Mutating a minibinder against a phage-related protein from Chromatiales

The surface covered by the binder was a largely nonpolar helical face with charged residues at its edges, bordered by loops, strands and another helix. The target was a phage-related protein from Chromatiales, possibly a single domain of it, and the binder had 75 residues in three helices. All structures and binding outcomes here were computed, and none was measured.

Target sequence: MLEYQGIRLTIRYCEQPPQGVDPSAWSPPSWDQALAHIPAKKHGSIFAKMLARQTILADKAQLRSPDHWNTEGETPDGKRFYAIKVDKIRAYGWFSIRHKGVFFISHFAFKKGQKLASSDANRVIANWRKFEEQQP

Starting binder sequence: MKIFRLFEEQLLKFLDRFIKKNKNNPNVEELLKDFIEDVIKTFVKEVPDDEKKEEFVRVAEELYEKVYEKYKESQ

The two are predicted to dock like this:
Amino acid sequence: MLEYQGIRLTIRYCEQPPQGVDPSAWSPPSWDQALAHIPAKKHGSIFAKMLARQTILADKAQLRSPDHWNTEGETPDGKRFYAIKVDKIRAYGWFSIRHKGVFFISHFAFKKGQKLASSDANRVIANWRKFEEQQP
Amino acid sequence: MKIFRLFEEQLLKFLDRFIKKNKNNPNVEELLKDFIEDVIKTFVKEVPDDEKKEEFVRVAEELYEKVYEKYKESQ
Repeated sequence: MLEYQGIRLTIRYCEQPPQGVDPSAWSPPSWDQALAHIPAKKHGSIFAKMLARQTILADKAQLRSPDHWNTEGETPDGKRFYAIKVDKIRAYGWFSIRHKGVFFISHFAFKKGQKLASSDANRVIANWRKFEEQQP
Repeated sequence: MKIFRLFEEQLLKFLDRFIKKNKNNPNVEELLKDFIEDVIKTFVKEVPDDEKKEEFVRVAEELYEKVYEKYKESQ
């Protein structure tokens, strides 16, 4: 399972390596897709900031609002999902109800406009249903 | 599991692309050092935990050395 355990939370990714692929040699496709919109000279600092903010979230269960994250929309249970923010990159995620102490990262996205894209909201909701409602 | 291993491949990709883009530049070693130092500085500035700062620095320097040795072997 692609995940990172901090002091307060485990960060878990809805995107997972295919079976048989080494997790350390794989990155979420949404991250690569989002980063493709950013000039290469910025990739290092954006990577470092996104990694730092996930590290802090896992240890503190919060980030500085609104600069580093904010609520964006609602999951079907009426609770909020969040966007971790670095430049125009967003990591959309939510605090799991079913899995105590887990924050799921649905996917990464490049934010073109000021409004949450419907495709991003729909993707969060689809992942939420998959991981919160559907049972093995 | 350490979060840095989740993104190790991405850092290697960035370093490899950086080397390829600058391979004809006589100062490529210095440019690569500047890039890695900026990545390290950025992370260390944001993260308060000293142990996590130190771990990130260690991983980033190891990846830098791996990529630079690979570049030297290809010359």

The binder's first helix lay across target Phe47 and the loop around Ala25. Its second followed the target helix from Gly44 to Arg53, and its third reached target Leu51, Thr55 and Asp59. Each variant was made from the best design so far, called the reference, which was initially the starting binder. Mutations always refer to binder residues.

1. Asp16 to Gln, set against the reference, gave a tie in predicted binding. Neither side chain made steady contact with the target from this first-helix position, which probably explains why removing the negative charge mattered so little. The reference was kept.

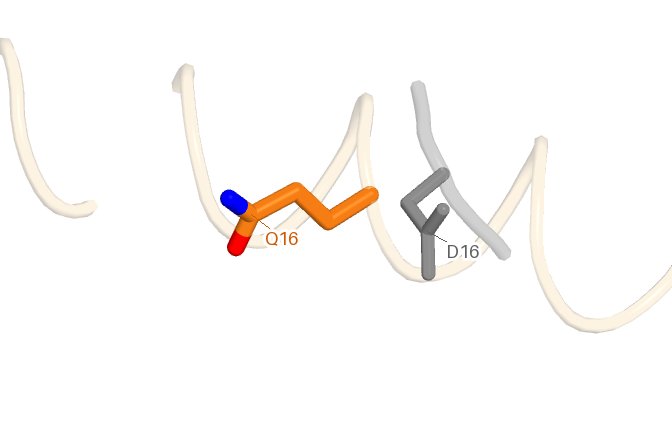
Asp16 to Gln, with the old side chain in gray and the new in orange; target residues, blue in the close-ups, are too distant to appear here. Throughout, dashed lines are the polar contacts of just the one model drawn; some don't hold up in repeat predictions, and the text doesn't count them.

2. Scoring of Arg5 to Glu, Lys52 to Pro and Phe56 to Leu together placed the variant far below the reference in predicted binding. Position 5 had no steady contact in either form. In the third helix, Lys52 had packed on target Thr55 and formed a salt bridge with Asp59, while Phe56 had rested on target Leu51. Neither replacement kept these contacts. Proline can also disrupt a helix, but the loss could not be assigned to one mutation.

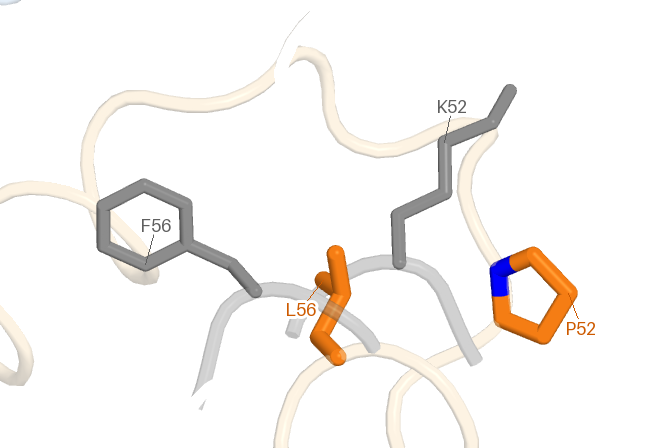
Lys52 to Pro and Phe56 to Leu, with the old binder laid onto the new pose and no target residue near enough to draw.

3. With Phe43 to Arg, the binder likely ranked far below the reference. This second-helix phenylalanine had covered target Leu51 and Ala52, and the variant could not be placed on the target with confidence. A charged group is costly to bury against nonpolar side chains, so arginine was presumably a poor substitute for the ring.

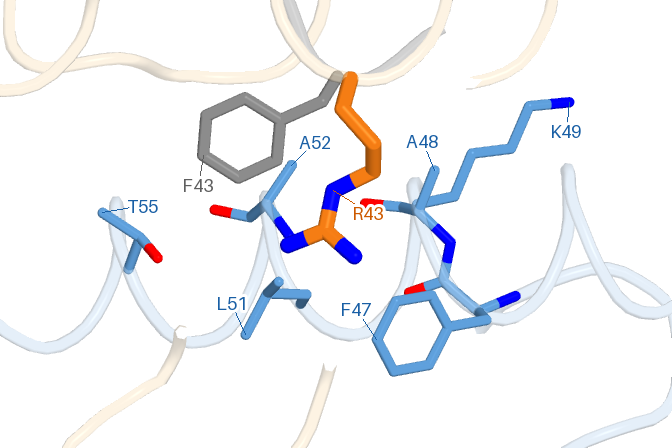
Phe43 to Arg, with the variant laid onto the reference's pose beside target Ala48, Leu51, Ala52 and Thr55.

4. Glu9 to Asn, Leu12 to Gln and Phe14 to Glu, all in the first helix, gave the variant the advantage in predicted binding. Glu9 had packed on target Ala25, whereas Asn9 only brushed Ser24, Ala25 and Trp26. Position 12 had no steady contact either way. Phe14 had packed on target Leu35, His43 and Phe47, but Glu14 merely grazed the first two. Binder Val39 gained contact with target Phe47, yet with packing lost at the mutated sites, the contacts did not explain the improvement. All three mutations entered the reference.

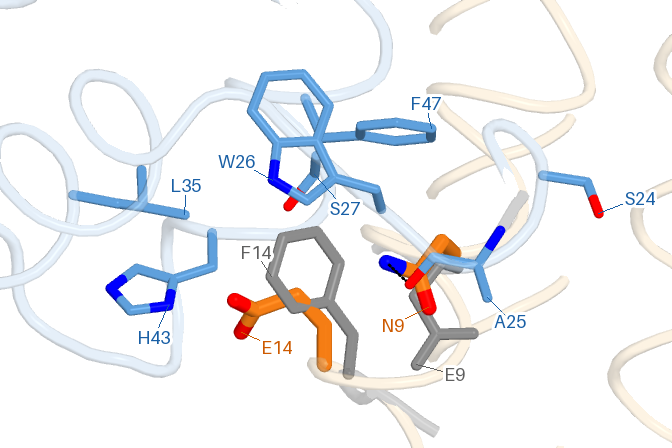
Phe14 to Glu and Glu9 to Asn, with target Ser24, Ala25, Trp26, Leu35, His43 and Phe47.

5. Met1 to Gly with Phe56 to Gln left the reference far ahead in computed binding. The first residue had no steady contact before or after. Polar Gln56 scarcely reached target Leu51, where the ring had packed, and binder Leu6, Phe7 and Val39 also lost contacts. Weaker nonpolar cover of Leu51 was a plausible cause, although the two mutations were not separated.

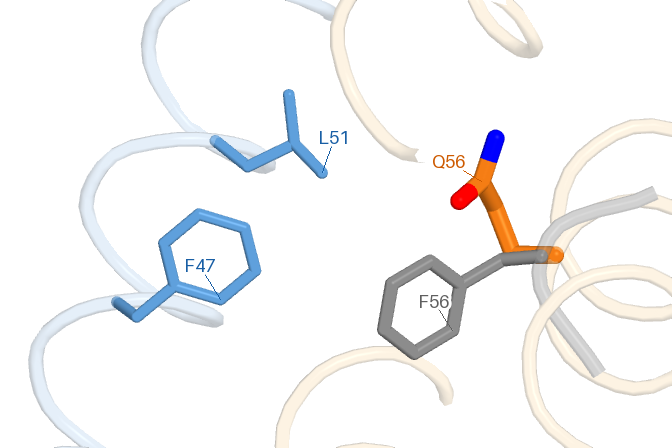
Phe56 to Gln, with target Phe47 and Leu51.

6. Scoring of Thr42 to Asp with Glu46 to Asp, both in the second helix, predicted weaker binding than the reference. Asp42 gained a hydrogen bond to target Ser45 and still touched Lys49, but lost threonine's packing on Ala48. Glu46 had packed on target Ala52 and Arg53 and formed a salt bridge with the arginine; the shorter Asp46 hardly reached either. The new hydrogen bond apparently did not make up for these losses.

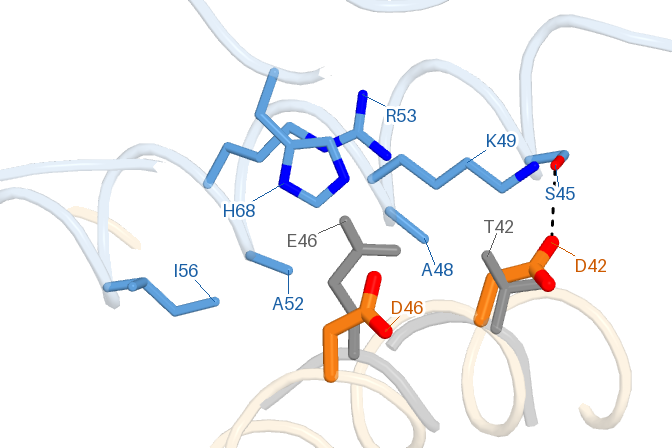
Thr42 to Asp and Glu46 to Asp, with target Ser45, Ala48, Lys49, Ala52 and Arg53.

7. With Met1 to Lys, Val39 to Tyr and Thr42 to Gln, the binder was expected to rank far below the reference. Position 1 again made no steady contact. Tyr39 met target Gly44 and Phe47, as valine had, while Gln42 kept target Ser45 but lost Ala48 and Lys49. Binder Leu11, Glu46 and Pro48 lost packing too. The larger side chains may have kept the second helix from seating closely, since a glycine surface invites a very near approach.

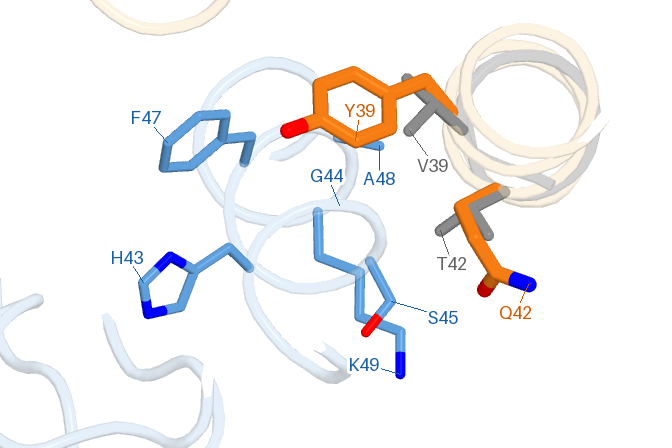
Val39 to Tyr and Thr42 to Gln, with target Gly44, Ser45, Phe47, Ala48 and Lys49.

8. For Phe7 to Met, Glu46 to Asp and Lys52 to Ile, the predicted advantage went to the reference. In the first helix, Met7 kept target Leu51 and exchanged Gln54 for Phe47. Asp46 held the salt bridge to target Arg53 this time, but lost the packing around it. Ile52 still touched target Thr55, but could not replace lysine's hydrogen bond to Tyr4 or its salt bridge to Asp59. Any of these changes could have contributed.

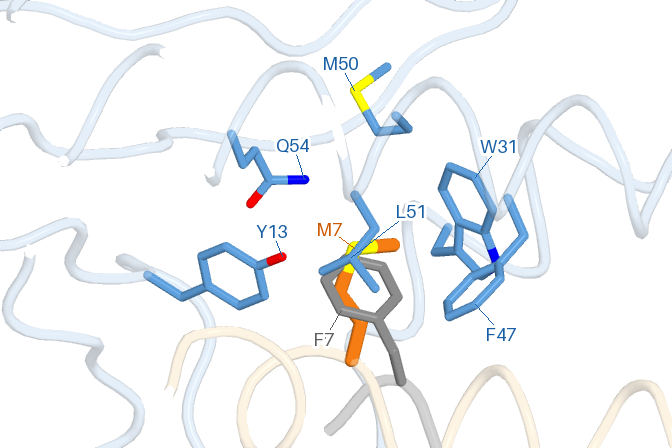
Phe7 to Met, with target Tyr13, Trp31, Phe47, Leu51 and Gln54.

9. Scoring of Met1 to Arg with Phe43 to Val put modelled binding below that of the reference. Arg1, like methionine, had no steady partner. Val43 just grazed target Ala48 and left the ring's contacts with Leu51 and Ala52 unfilled. Valine is nonpolar, so its short reach was the likelier problem, though this pair alone could not establish that.

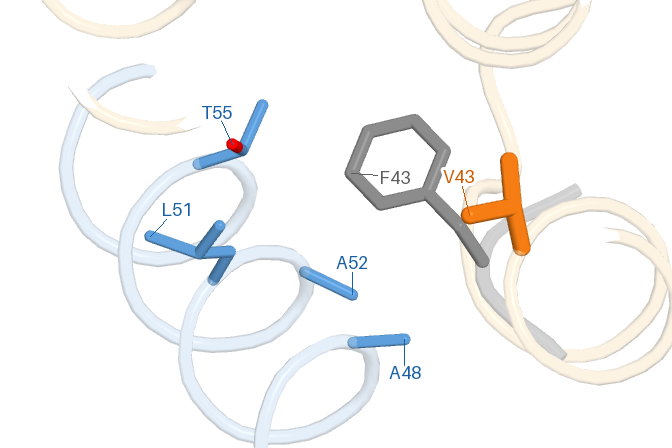
Phe43 to Val, with target Ala48, Leu51, Ala52 and Thr55.

10. With Ile3 to Val and Phe56 to Trp, the binder likely ranked below the reference. Val3, in the opening loop, packed on target Tyr4 as isoleucine had. Trp56 kept target Leu51 and added Phe47, and binder Gln10 gained a hydrogen bond to target Tyr13. These contacts did not explain the decline, and showed that a larger interface need not be predicted to bind better.

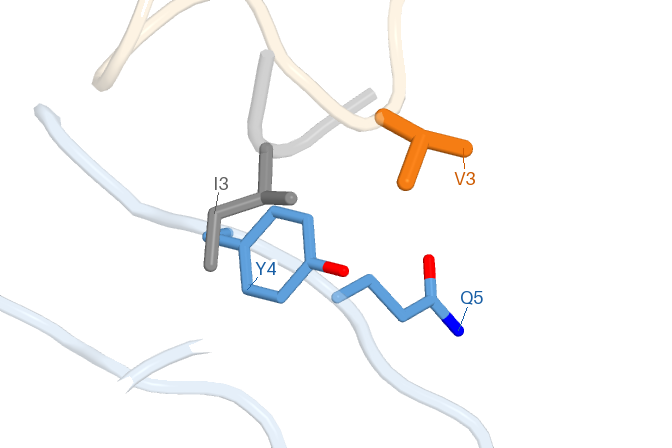
Ile3 to Val near target Tyr4 and Gln5, with the old binder laid onto the new pose.

11. Ile3 to Asn, compared with the reference, came out ahead in predicted binding. Asn3 still packed on target Tyr4, so that contact did not require a nonpolar side chain. Binder Gln10 gained packing and a hydrogen bond with target Tyr13, while binder Lys13 lost its hydrogen bond to target Ser27 and its salt bridge to Asp32. The same Gln10 bond had appeared in variant 10, so the reason for the gain remained unclear. Asn3 was carried forward.

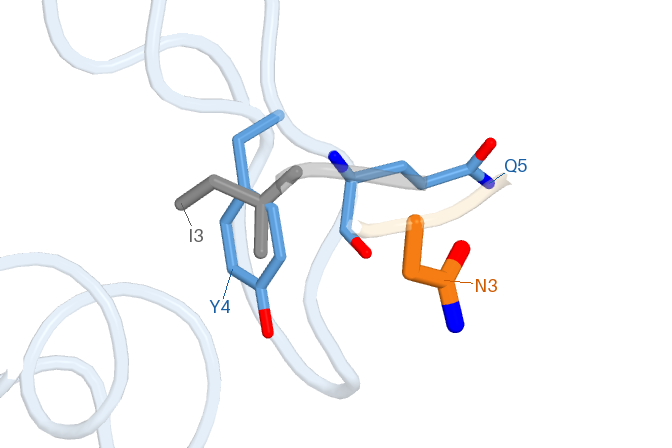
Ile3 to Asn near target Tyr4 and Gln5, with the old binder laid onto the new pose.

12. Scoring of Phe43 to Val on its own placed it far below the reference in predicted binding. Valine again made only glancing contact with target Ala48 and abandoned Leu51 and Ala52. Binder Lys13 regained its polar contacts, but Leu6 and Phe7 lost target Tyr4. With no accompanying mutation, the loss could be attributed to replacing Phe43, probably because valine left the nonpolar patch uncovered.

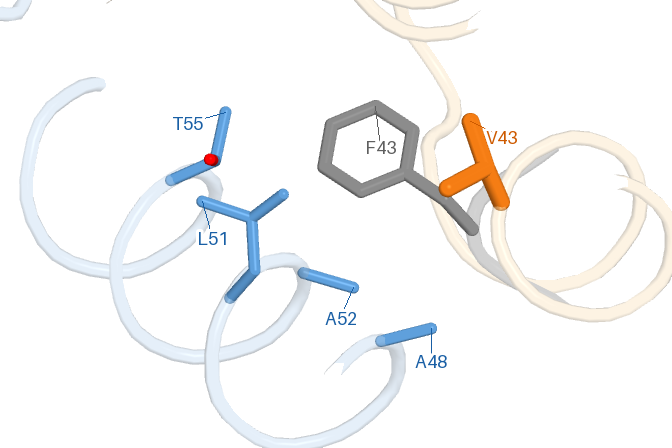
Phe43 to Val, shown against target Ala48, Leu51, Ala52 and Thr55.

13. With Leu11 to Ile, the binder likely ranked above the reference. Leucine had packed on target Phe47 from the first helix, and isoleucine reached both Phe47 and Leu51. Binder Lys52 gained packing on target Thr55, while Asn3 lost Tyr4. The two isomers have the same size, so branching closer to the backbone seemed to fit this nonpolar surface better. The variant became the reference.

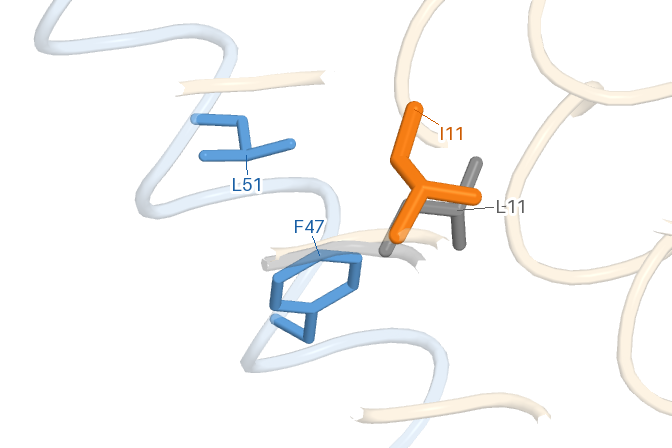
Leu11 to Ile, with target Phe47 and Leu51.

14. Phe43 to Met, set against the reference, was far behind in computed binding. Methionine kept target Leu51 and Ala52 but lost Thr55, which the ring also touched in this reference. Binder Lys52 lost Thr55 as well, although Phe35 and Asp38 gained contacts elsewhere. A flexible nonpolar chain was apparently no match for a broad, rigid ring here.

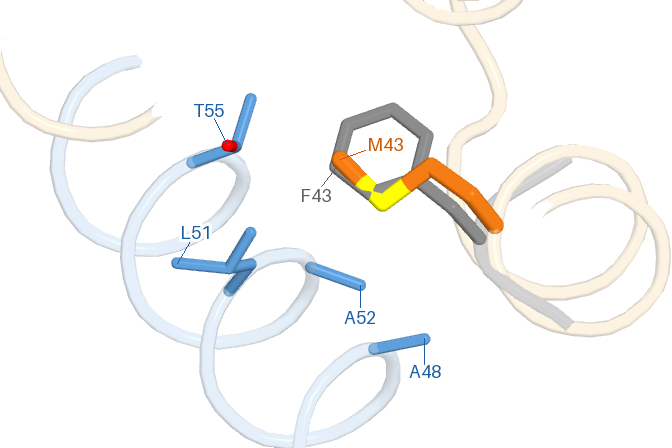
Phe43 to Met, with target Ala48, Leu51, Ala52 and Thr55.

15. Scoring of Phe43 to Val, now alongside Ile11, predicted far weaker binding than the reference. The valine barely met target Ala48, and contacts with Leu51, Ala52 and Thr55 were lost. Binder Asp38 and Lys13 gained hydrogen bonds, while Gln10 lost its bond to target Tyr13. The extra contact from Ile11 to target Leu51 evidently could not stand in for the ring.

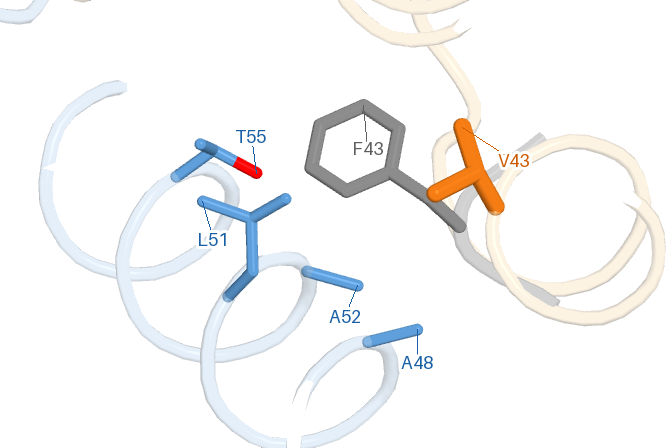
Phe43 to Val, drawn beside target Ala48, Leu51, Ala52 and Thr55.

16. With Lys2 to Arg and Val39 to Ile, the binder was expected to rank above the reference. Position 2 had no steady contact in either form. Ile39 kept target Gly44 and Phe47 and added Ala48, and binder Asn9 and Gln10 gained backbone-to-backbone hydrogen bonds with target Trp26. One extra carbon may have filled spare room without the bulk of tyrosine, though neither mutation was tested alone. Both were carried forward.

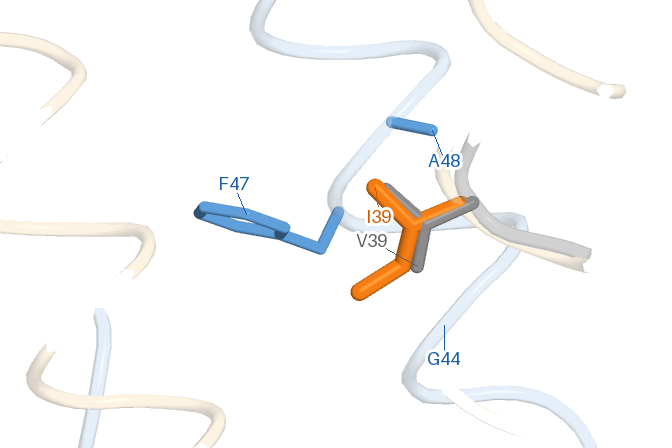
Val39 to Ile, with target Gly44, Phe47 and Ala48.

17. Arg5 to Glu and the reference tied in predicted binding. Neither side chain held a steady contact from the first helix, so even a charge reversal was tolerated. This suggested that the large loss in variant 2 had come from positions 52 and 56, singly or together. The reference stayed unchanged.

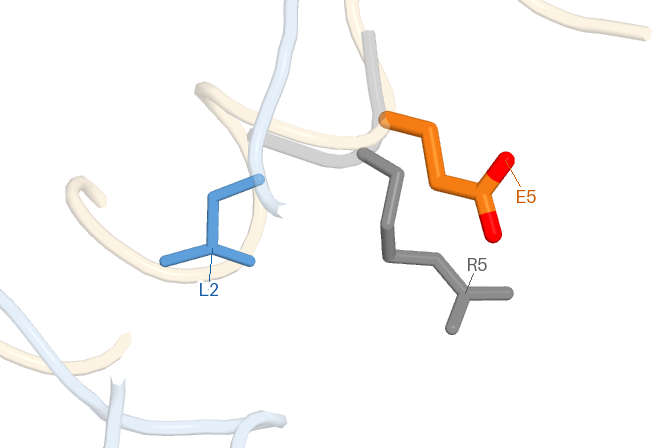
Arg5 to Glu, with target Leu2.

18. Scoring of Phe4 to Met, Lys13 to Arg and Phe56 to Leu placed the variant below the reference in predicted binding. Met4 preserved the opening loop's contact with target Tyr4. Arg13 kept target Ser27 and formed a salt bridge with Asp32, but gave up lysine's packing on Ala25 and Trp26, and the backbone hydrogen bonds to Trp26 disappeared. Leu56 only skimmed target Leu51. Loosening at either the target loop or Leu51 could have accounted for the result.

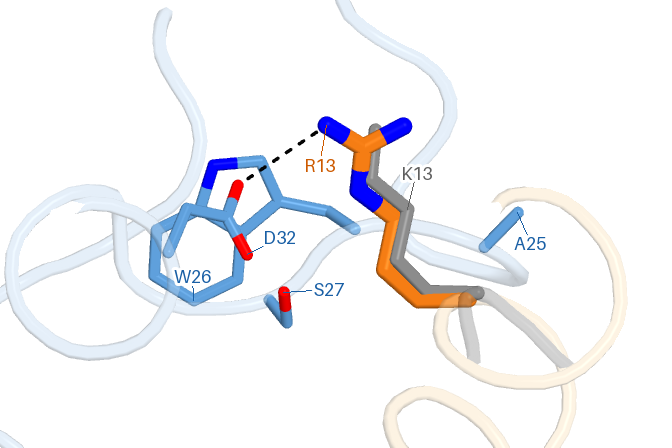
Lys13 to Arg, with target Ala25, Trp26, Ser27 and Asp32.

The best design was variant 16, which had a confidently modelled interface and was predicted to bind far better than the start. It carried Lys2 to Arg, Ile3 to Asn, Glu9 to Asn, Leu11 to Ile, Leu12 to Gln, Phe14 to Glu and Val39 to Ile.

Final binder sequence: MRNFRLFENQIQKELDRFIKKNKNNPNVEELLKDFIEDIIKTFVKEVPDDEKKEEFVRVAEELYEKVYEKYKESQ

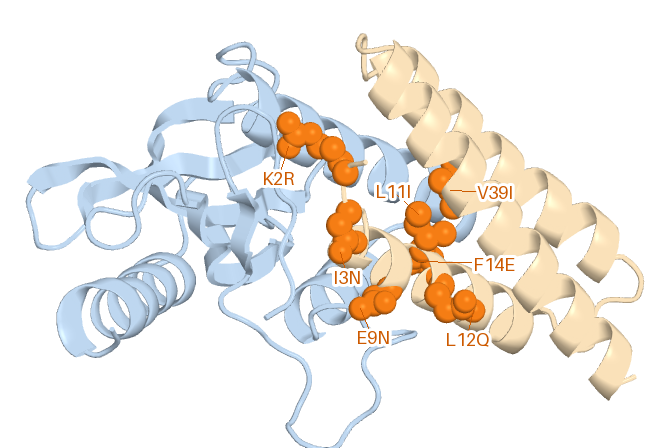
The final complex, with the target in pale blue, the binder in pale orange and the side chains that differ from the start as orange spheres.

For this target, the predictions favored close nonpolar packing along its helix from Gly44 to Thr55. The clearest requirement was binder Phe43 over target Leu51, Ala52 and Thr55, since arginine, valine and methionine each caused a large predicted loss. Isoleucine was preferred at binder position 11, against target Phe47 and Leu51, and probably at 39, against target Gly44, Phe47 and Ala48. Phe7, Thr42 and Phe56 also seemed worth keeping, although they were only replaced in combinations.

Around that core, the predictions favored long charged side chains, with binder Glu46 reaching target Arg53 and binder Lys52 reaching target Asp59. This evidence also came from combined mutations. In the best design, binder Asn9, Gln10 and Lys13 lay along the target loop around Trp26. Asparagine was favored at binder position 3, position 14 did not need its ring, and positions 5 and 16 tolerated changes of charge.

The changes to avoid, by these predictions, were replacing Phe43 and, less certainly, adding bulk at 39 and 42, shortening Glu46 or removing the charge at 52. A new hydrogen bond or salt bridge did not rescue the variants that gave up packing on the target's central helix.